# Antibody Fv substitutions against a bacterial transposase

The target was a bacterial transposase, or possibly one domain of it. The site was a mostly helical surface with a short connecting loop, and the binder was an antibody Fv.

Target sequence: MSIRYSQDFKDSLVKLHQEGRSLKSLAEEFGPSKDSIAIWVKQATPVMIQGRSKTFKDVKQLDKRLAILEEENEILSRIA

Starting heavy and light chains: VH: EVQLVESGGGLVQPGGSLRLSCAASGFTFSDYGMSWVRQAPGKGLEWVSVILEYDIINYADSVKGRFTISRHNSKNTLYLQMNSLRAEDTAVYYCARRDDHIDVWGQGTTVTVSS VL: DIVMTQSPSFLSASVGDRVTITCRASQGIRKFSLAWYQQKPGKAPKLLIYAADKLQSGVPSRFSGSGSGTEFTLTISSLQPEDFATYYCQQNYDMLRLTFGQGTKLEIK

Structure prediction before any mutation:
Amino acid sequence: MSIRYSQDFKDSLVKLHQEGRSLKSLAEEFGPSKDSIAIWVKQATPVMIQGRSKTFKDVKQLDKRLAILEEENEILSRIA
Amino acid sequence: EVQLVESGGGLVQPGGSLRLSCAASGFTFSDYGMSWVRQAPGKGLEWVSVILEYDIINYADSVKGRFTISRHNSKNTLYLQMNSLRAEDTAVYYCARRDDHIDVWGQGTTVTVSS
Amino acid sequence: DIVMTQSPSFLSASVGDRVTITCRASQGIRKFSLAWYQQKPGKAPKLLIYAADKLQSGVPSRFSGSGSGTEFTLTISSLQPEDFATYYCQQNYDMLRLTFGQGTKLEIK
């Protein structure tokens, strides 16, 4: 029931949501609940207190992980 | 059937206020993000505001500070409070449901800002 | 903001023609972030194509979409009289700042 997810996986789902995927569609495709993904998105949302603009740390790492998730999603689609 | 029905449009003087409502039915309202999109007479579509299902909100720069989006999930209703209205706010205002994309639109309510 | 630029802005064509409308994004976006909408005069827009190339339920198969990166196209393979409308591309690659193309008005000769 309680599945541990790597930070890279969480970051990748957050990026997909930021790029327009709904929480509902991500939950259906990848498994984490809408509420879990919402928490991860909120944690990644820029905090504007003190004028800090972005939390895009490791954007290039997220790009690598997104490519991996797209490959994994292709494999899962063929099995289904 | 999934339906969105806007109301609250009308004629208002510059500097005035209106509150638009959008009644949603046929789906679990709290599961979806919602947007307002407007269209001035003879013009294209302009996104106005979004409220996501986890309460993240944003506005187009042209309305920021004057418009407030909100939702009441138990009433299945989306709102747009419009203050300090200007002539350029004259448009048809559409309520829009957002899944991956905007997949359901209301028929719109007309706001006219004129002396 | 991600600027979406459509071409042409206006198109006149005959029934039976193949019609192509292009949408160019000011930066690369994902295919799943691009949608096409059809709007007839006096009506609300209607979702036509989602995820750049997927047909919305109830949309005739003469409509198709393609593209990736910065350039996307909507194609009507055999234009029908009911296809008279304005077409908009739309991006949600920024989930908090949606933008539409300026629109392409399609008139039937």
């Amino acid at each position: 029931m309680s599945i541990r997810y790597s930070q890279d996986f969480k970051d990748s789902l957050v990026k997909l949501h930021q790029e327009g995927r709904s929480l509902k569609s991500l939950a259906e495709e990848f498994g984490p609940s809408k509420d879990s993904i919402a928490i991860w998105v909120k944690q990644a949302t820029p905090v504007m207190i003190q004028g800090r603009s972005k939390t895009f740390k490791d954007v290039k790492q997220l790009d690598k992980r997104l490519a991996i998730l797209e490959e994994e999603n292709e494999i899962l689609s063929r099995i289904a | 059937e999934v339906q969105l029905v806007e109301s609250g449009g009308g004629l208002v003087q510059p500097g005035g206020s209106l509150r638009l409502s959008c009644a949603a039915s046929g789906f679990t309202f709290s599961d979806y993000g919602m947007s307002w999109v407007r269209q001035a007479p003879g013009k294209g579509l302009e996104w106005v505001s979004v409220i996501l299902e986890y309460d993240i909100i944003n506005y187009a720069d042209s309305v920021k500070g004057r418009f407030t989006i909100s939702r009441h999930n138990s009433k299945n209703t989306l709102y747009l409070q419009m203050n300090s209205l200007r002539a350029e706010d004259t448009a048809v205002y559409y309520c829009a449901r957002r899944d991956d994309h905007i997949d359901v639109w209301g028929q719109g309510t007309t706001v006219t800002v004129s002396s | 903001d991600i600027v979406m630029t459509q071409s042409p802005s206006f198109l006149s064509a005959s029934v039976g023609d193949r019609v192509t409308i292009t949408c160019r994004a000011s930066q690369g976006i994902r295919k799943f972030s691009l949608a096409w909408y059809q709007q007839k005069p006096g009506k609300a827009p209607k979702l036509l194509i989602y995820a750049a190339d997927k047909l919305q339920s109830g949309v005739p198969s003469r409509f198709s979409g393609s593209g990736s990166g910065t350039e996307f196209t909507l194609t009507i393979s055999s234009l029908q009289p009911e296809d008279f409308a304005t077409y908009y591309c739309q991006q949600n690659y920024d989930m908090l700042r949606l933008t539409f193309g300026q629109g392409t008005k399609l008139e039937i000769k």

Residues are numbered sequentially along each chain, not by an antibody scheme. All structures and binding effects described here were computed and would need confirmation by experiment.

In the starting model, the light chain covered target L16 through R21, with light R30 forming a salt bridge to target E19. Heavy D99 and D100 met the loop around target S22. Heavy Y54 lay against target H17, L23, A38, V41 and K42, and heavy D31 paired with target K34. Each step modified the best design so far, called the working design.

## Step 1: light M to F at position 95

The predicted effect on affinity of light M to F at position 95 was beneficial. Both residues, in CDR-L3, rested against target H17 and Q18 and made a backbone-to-backbone hydrogen bond with Q18. The pose shifted, and the rigid ring may have fitted this surface better, although the unchanged contacts did not explain the gain. The substitution was kept.

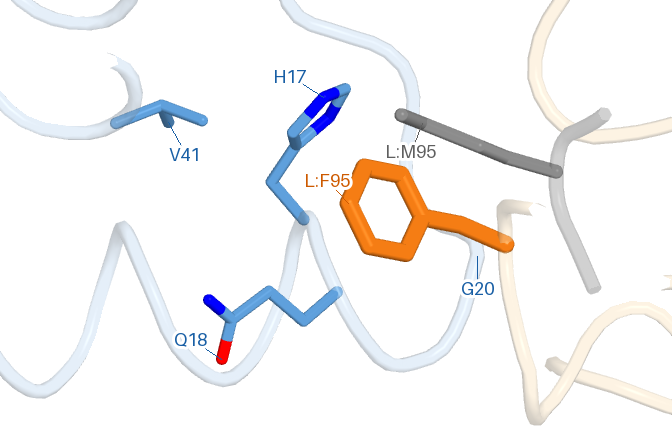
Light M to F at position 95 near target H17, Q18, G20 and V41, with the old side chain gray, the new one orange and target residues blue. These views use one predicted model apiece and draw its polar contacts as dashes; only those that persist from model to model count as bonds in the text.

## Step 2: heavy D to S at position 31, light S to Q at position 33

The variant with heavy D to S at position 31 and light S to Q at position 33 was computed to be an impaired binder. Heavy S31 lost the salt bridge to target K34, and light Q33 touched target E19 without serine's hydrogen bond to its backbone. As the pose moved, heavy Y54 left target H17 and V41 and bonded to D35, while heavy I56 reached target V41 and K42. Neither substitution could be blamed alone, and both were dropped.

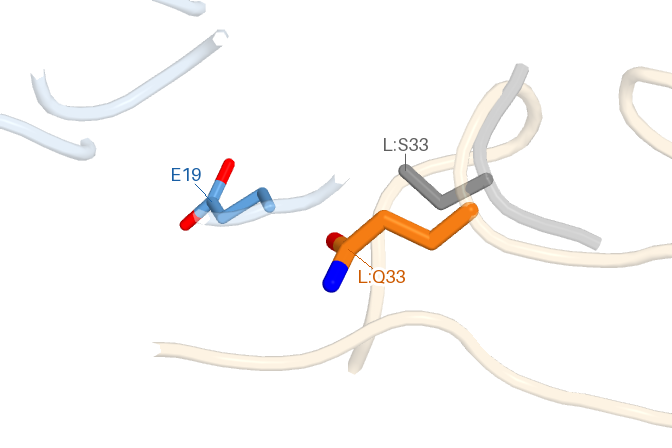
Light S to Q at position 33 beside target E19, with the old binder superposed on the new pose.

## Step 3: light Y to D at position 93, light F to N at position 95

Against the working design, light Y to D at position 93 with F to N at position 95 was predicted to bind far more weakly. The original rings had covered target E19, H17 and Q18, but the variant could not be placed reliably. Loss of aromatic surface and an added negative charge near target E19 were plausible causes. The pair was discarded.

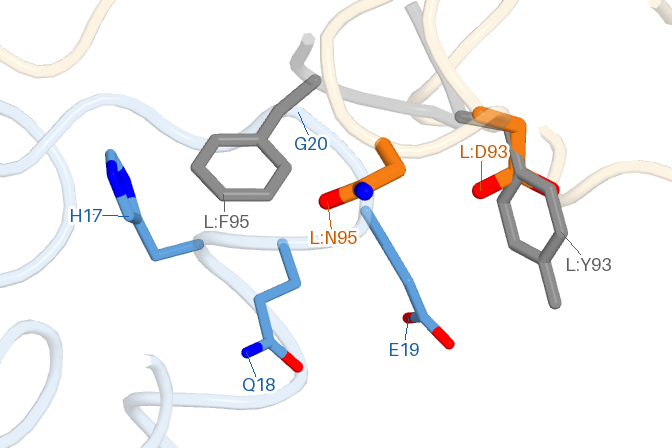
Light Y to D at position 93 and F to N at position 95, overlaid on the earlier pose near target H17 through G20.

## Step 4: heavy D to N at position 100

With heavy D to N at position 100, modelled binding was greatly reduced. This CDR-H3 aspartate had formed a salt bridge with target R21 and hydrogen bonds with S25 and with the side chain and backbone of S22. No dependable pose emerged for the variant. Asparagine is similar in size but neutral, which suggested that the charge mattered. Aspartate stayed.

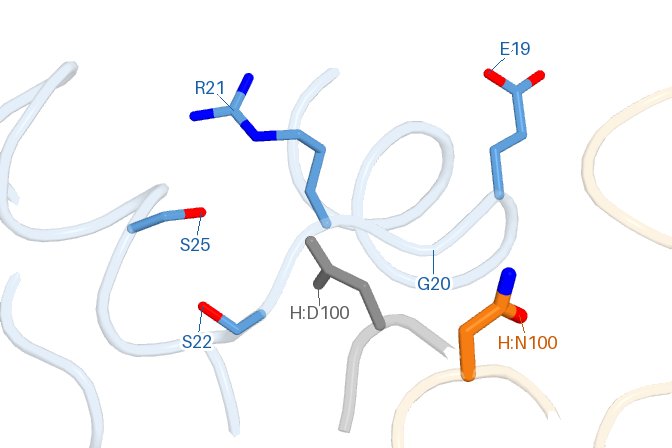
Heavy D to N at position 100 beside target R21, S22 and S25.

## Step 5: light S to G at position 33

The expected effect of light S to G at position 33 on affinity was strongly detrimental. The CDR-L1 serine had hydrogen-bonded to the backbone of target E19, whereas the variant's placement was uncertain. Glycine lacks the hydroxyl and may also have loosened the loop. Serine was retained.

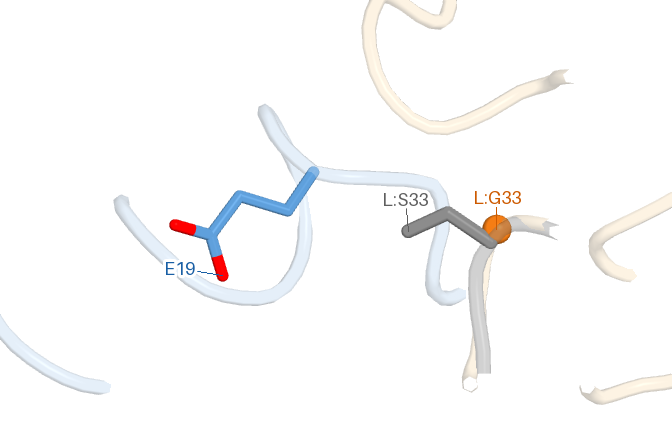
Light S to G at position 33, overlaid on the earlier pose beside target E19.

## Step 6: heavy I to W at position 56

Heavy I to W at position 56 gave a binder predicted to be improved. The CDR-H2 isoleucine had made no consistent contact, while tryptophan lay across target V41, K42, T45 and Q50 in an adjusted pose. Light N92 also gained a hydrogen bond to the backbone of target G20. The large indole probably covered surface that isoleucine reached poorly, and it entered the working design.

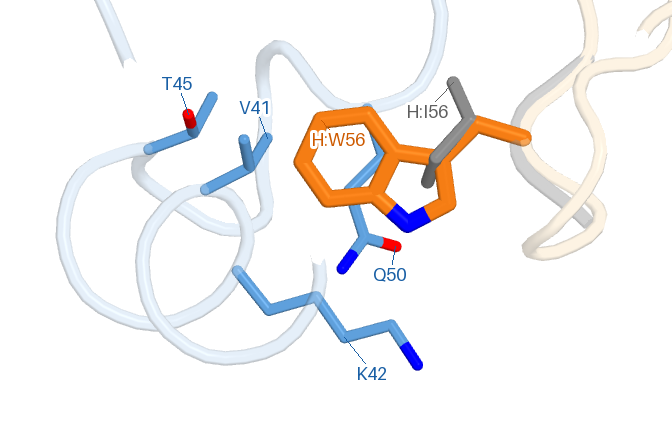
Heavy I to W at position 56 with target V41, K42, T45 and Q50, the old binder superposed on the new pose.

## Step 7: heavy D to H at position 31

Compared with the working design, heavy D to H at position 31 was expected to be the weaker binder. In CDR-H1, close contact and a salt bridge with target K34 gave way to a hydrogen bond. A mostly neutral histidine was probably a poorer partner for lysine, and a new hydrogen bond from light Y93 to target E19 did not compensate. The substitution was dropped.

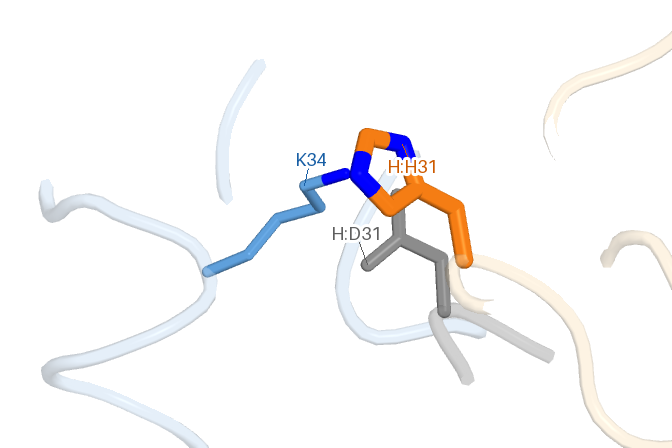
Heavy D to H at position 31 beside target K34.

## Step 8: light Y to F at position 93, light F to W at position 95

With light Y to F at position 93 and F to W at position 95, predicted binding fell sharply. Light F93 still touched target E19, while light W95 held target Q18 but lost H17. In the altered pose, heavy W56 left target V41 and K42, and heavy D31 no longer lay against target K34, although light R30 gained a salt bridge to target D63. The bulkier ring or the missing hydroxyl could have been responsible. Neither change was kept.

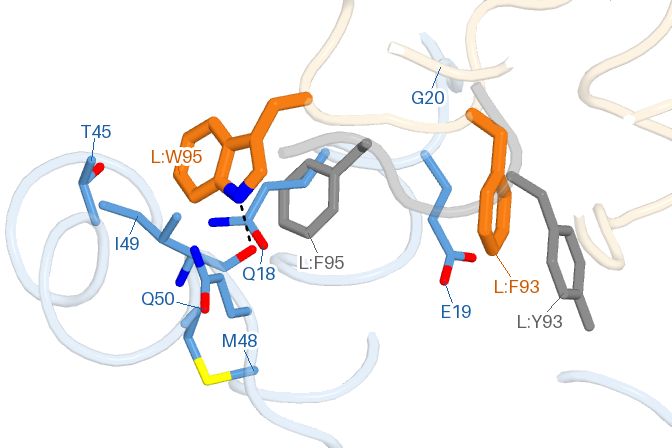
Light Y to F at position 93 and F to W at position 95, with target residues including Q18, E19 and G20.

## Step 9: heavy D to E at position 100, light D to A at position 94

The computed effect of heavy D to E at position 100 with light D to A at position 94 was strongly detrimental. Glutamate kept the salt bridge to target R21 but lost the hydrogen bond to the S22 side chain. Light position 94 only grazed target Q18 in either form. The pose changed, loosening heavy-chain contact with target L23, K24 and K34. The longer acid may have displaced the heavy chain, though its effect was not isolated. Both were discarded.

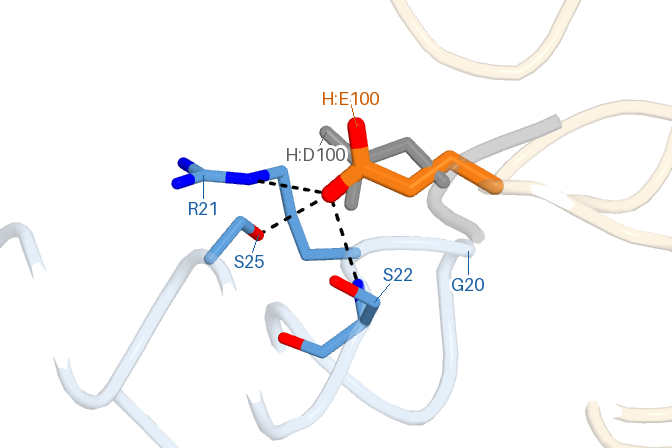
Heavy D to E at position 100 with target G20, R21, S22 and S25.

## Step 10: light F to I at position 32

Light F to I at position 32 was modelled as an impaired binder. The CDR-L1 ring had spanned target L16, E19 and R21, whereas isoleucine reached only R21. New contacts elsewhere, with target L23 and I49, apparently did not make up for the broad aromatic face. Phenylalanine remained.

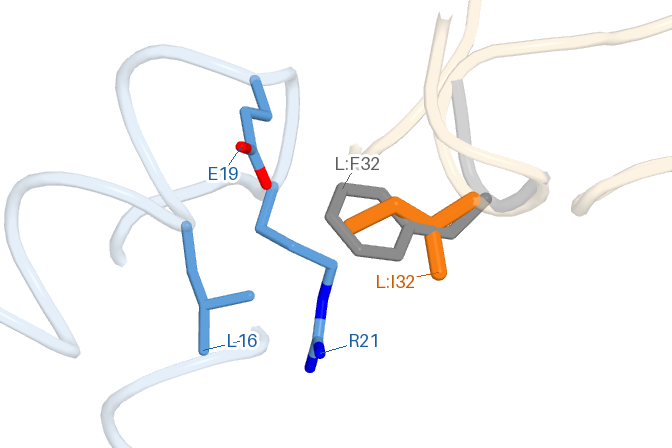
Light F to I at position 32 with target L16, E19 and R21, the old binder superposed on the new pose.

## Step 11: light Y to K at position 93

Relative to the working design, light Y to K at position 93 was predicted to be much the weaker binder. Tyrosine had rested on target E19, but lysine only brushed Q18 and E19. The pose moved, with heavy-chain contacts lost at target K24, K34 and V41. This position seemed to need a ring more than a complementary charge, and tyrosine stayed.

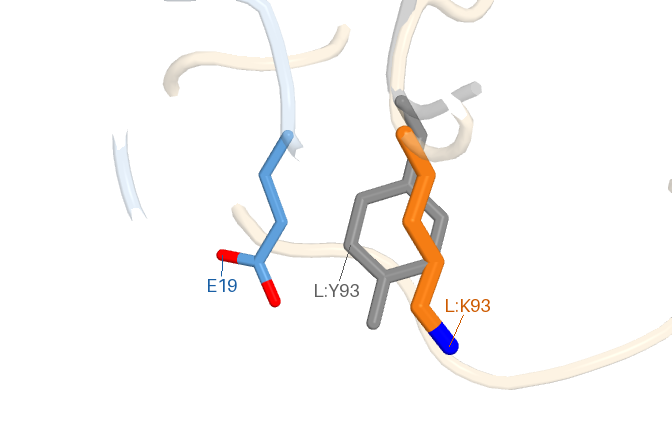
Light Y to K at position 93 beside target E19.

## Step 12: heavy R to Y at position 98

With heavy R to Y at position 98, expected binding was greatly reduced. The CDR-H3 arginine had scarcely met target G20, while tyrosine lay against it and hydrogen-bonded to its backbone in a shifted pose. These added contacts did not explain the loss. Arginine, which may have supported the loop's shape, was retained.

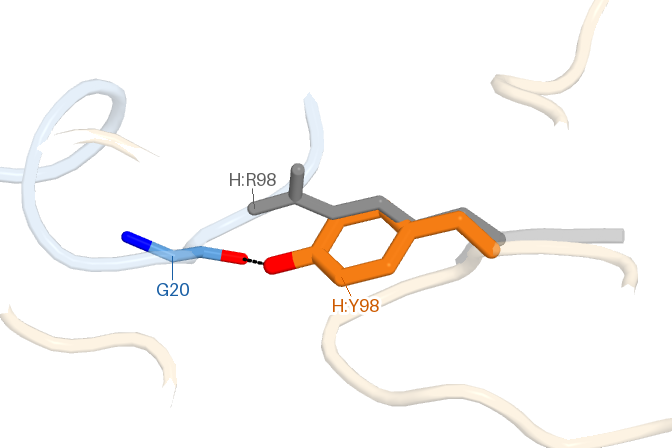
Heavy R to Y at position 98 beside target G20.

## Step 13: heavy I to F at position 57

Essentially no effect on affinity was predicted for heavy I to F at position 57. In CDR-H2, a marginal contact with target Q50 was replaced by ring contact with S53. The pose shifted and light N92 no longer rested on target G20, so gain and loss may have cancelled. The working design was unchanged.

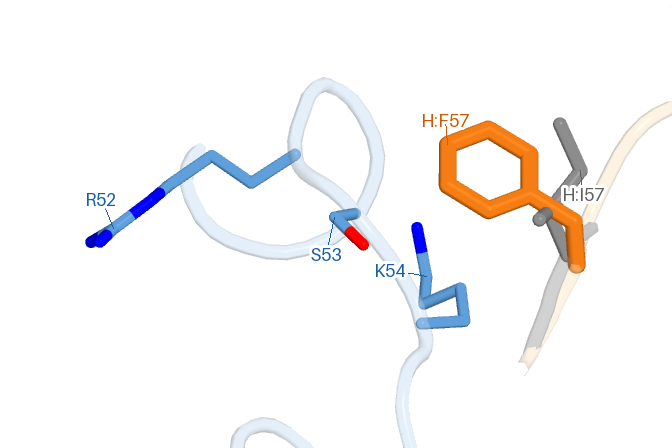
Heavy I to F at position 57 with target R52, S53 and K54, the old binder superposed on the new pose.

## Step 14: heavy D to E at position 55, heavy I to D at position 57

The variant with heavy D to E at position 55 and I to D at position 57 was computed to be an improved binder. Heavy position 55 went from no stable contact to grazing target S53. Heavy D57 hydrogen-bonded to the backbone of target R52, where isoleucine had only skimmed target Q50. Heavy Y54 lost target V41, and light N92 lost contacts with target G20. A polar partner may have suited this target loop, but credit belonged to the pair, and both were carried forward.

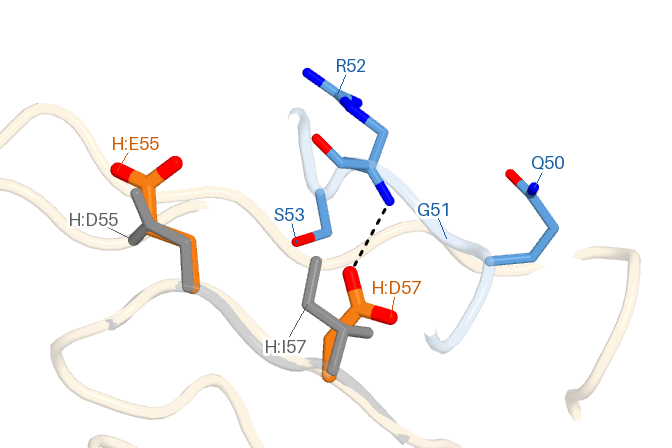
Heavy D to E at position 55 and I to D at position 57 near target Q50 through S53, the old binder superposed on the new pose.

## Step 15: heavy Y to K at position 32

Against the working design, heavy Y to K at position 32 was expected to bind far more weakly. The CDR-H1 tyrosine had lain against target K24, whereas lysine made no lasting contact, although heavy D31 gained a salt bridge to target K24. Replacing a ring with a like charge beside that residue probably accounted for the loss. The substitution was dropped.

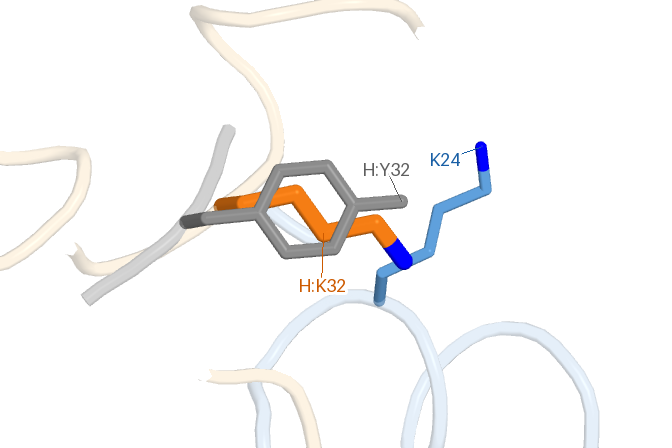
Heavy Y to K at position 32 beside target K24.

## The final design

The best design came from step 14 and carried light F95 with heavy E55, W56 and D57. It was predicted to bind far better than the starting Fv, with moderate confidence in the modelled interface.

Final heavy and light chains: VH: EVQLVESGGGLVQPGGSLRLSCAASGFTFSDYGMSWVRQAPGKGLEWVSVILEYEWDNYADSVKGRFTISRHNSKNTLYLQMNSLRAEDTAVYYCARRDDHIDVWGQGTTVTVSS VL: DIVMTQSPSFLSASVGDRVTITCRASQGIRKFSLAWYQQKPGKAPKLLIYAADKLQSGVPSRFSGSGSGTEFTLTISSLQPEDFATYYCQQNYDFLRLTFGQGTKLEIK

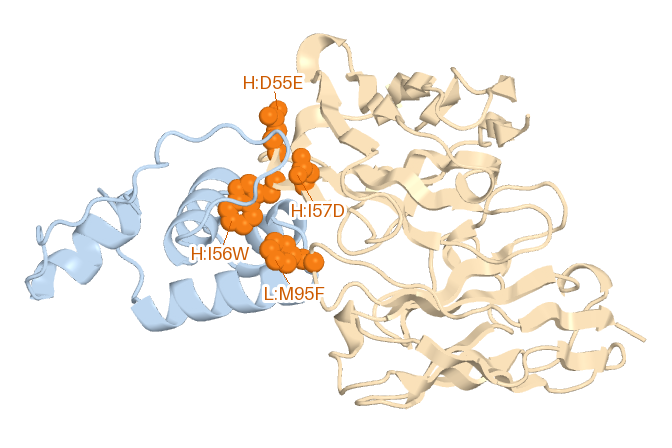
The final complex, with the target pale blue, the binder pale orange and side chains that differ from the start as orange spheres.

## What the predictions favored

The predictions favored a short acid at heavy 100, facing target R21, S22 and S25, and an aspartate at heavy 31 for target K34. Light S33 and R30 supplied polar contacts to target E19. Aromatic side chains carried much of the remaining interface: light F32, Y93 and F95 over target L16 through R21, heavy Y32 on target K24, and heavy Y54 and W56 around target K42. Acids at heavy 55 and 57 were favored together near target R52 and S53.

The changes to avoid were neutralizing heavy D31 or D100, replacing light Y93 or heavy Y32 with lysine, reducing light F32 to isoleucine or S33 to glycine, and exchanging heavy R98 for tyrosine. Longer or bulkier residues at heavy 100 and light 95, namely glutamate and tryptophan, also fared poorly, though each was tested only alongside another substitution.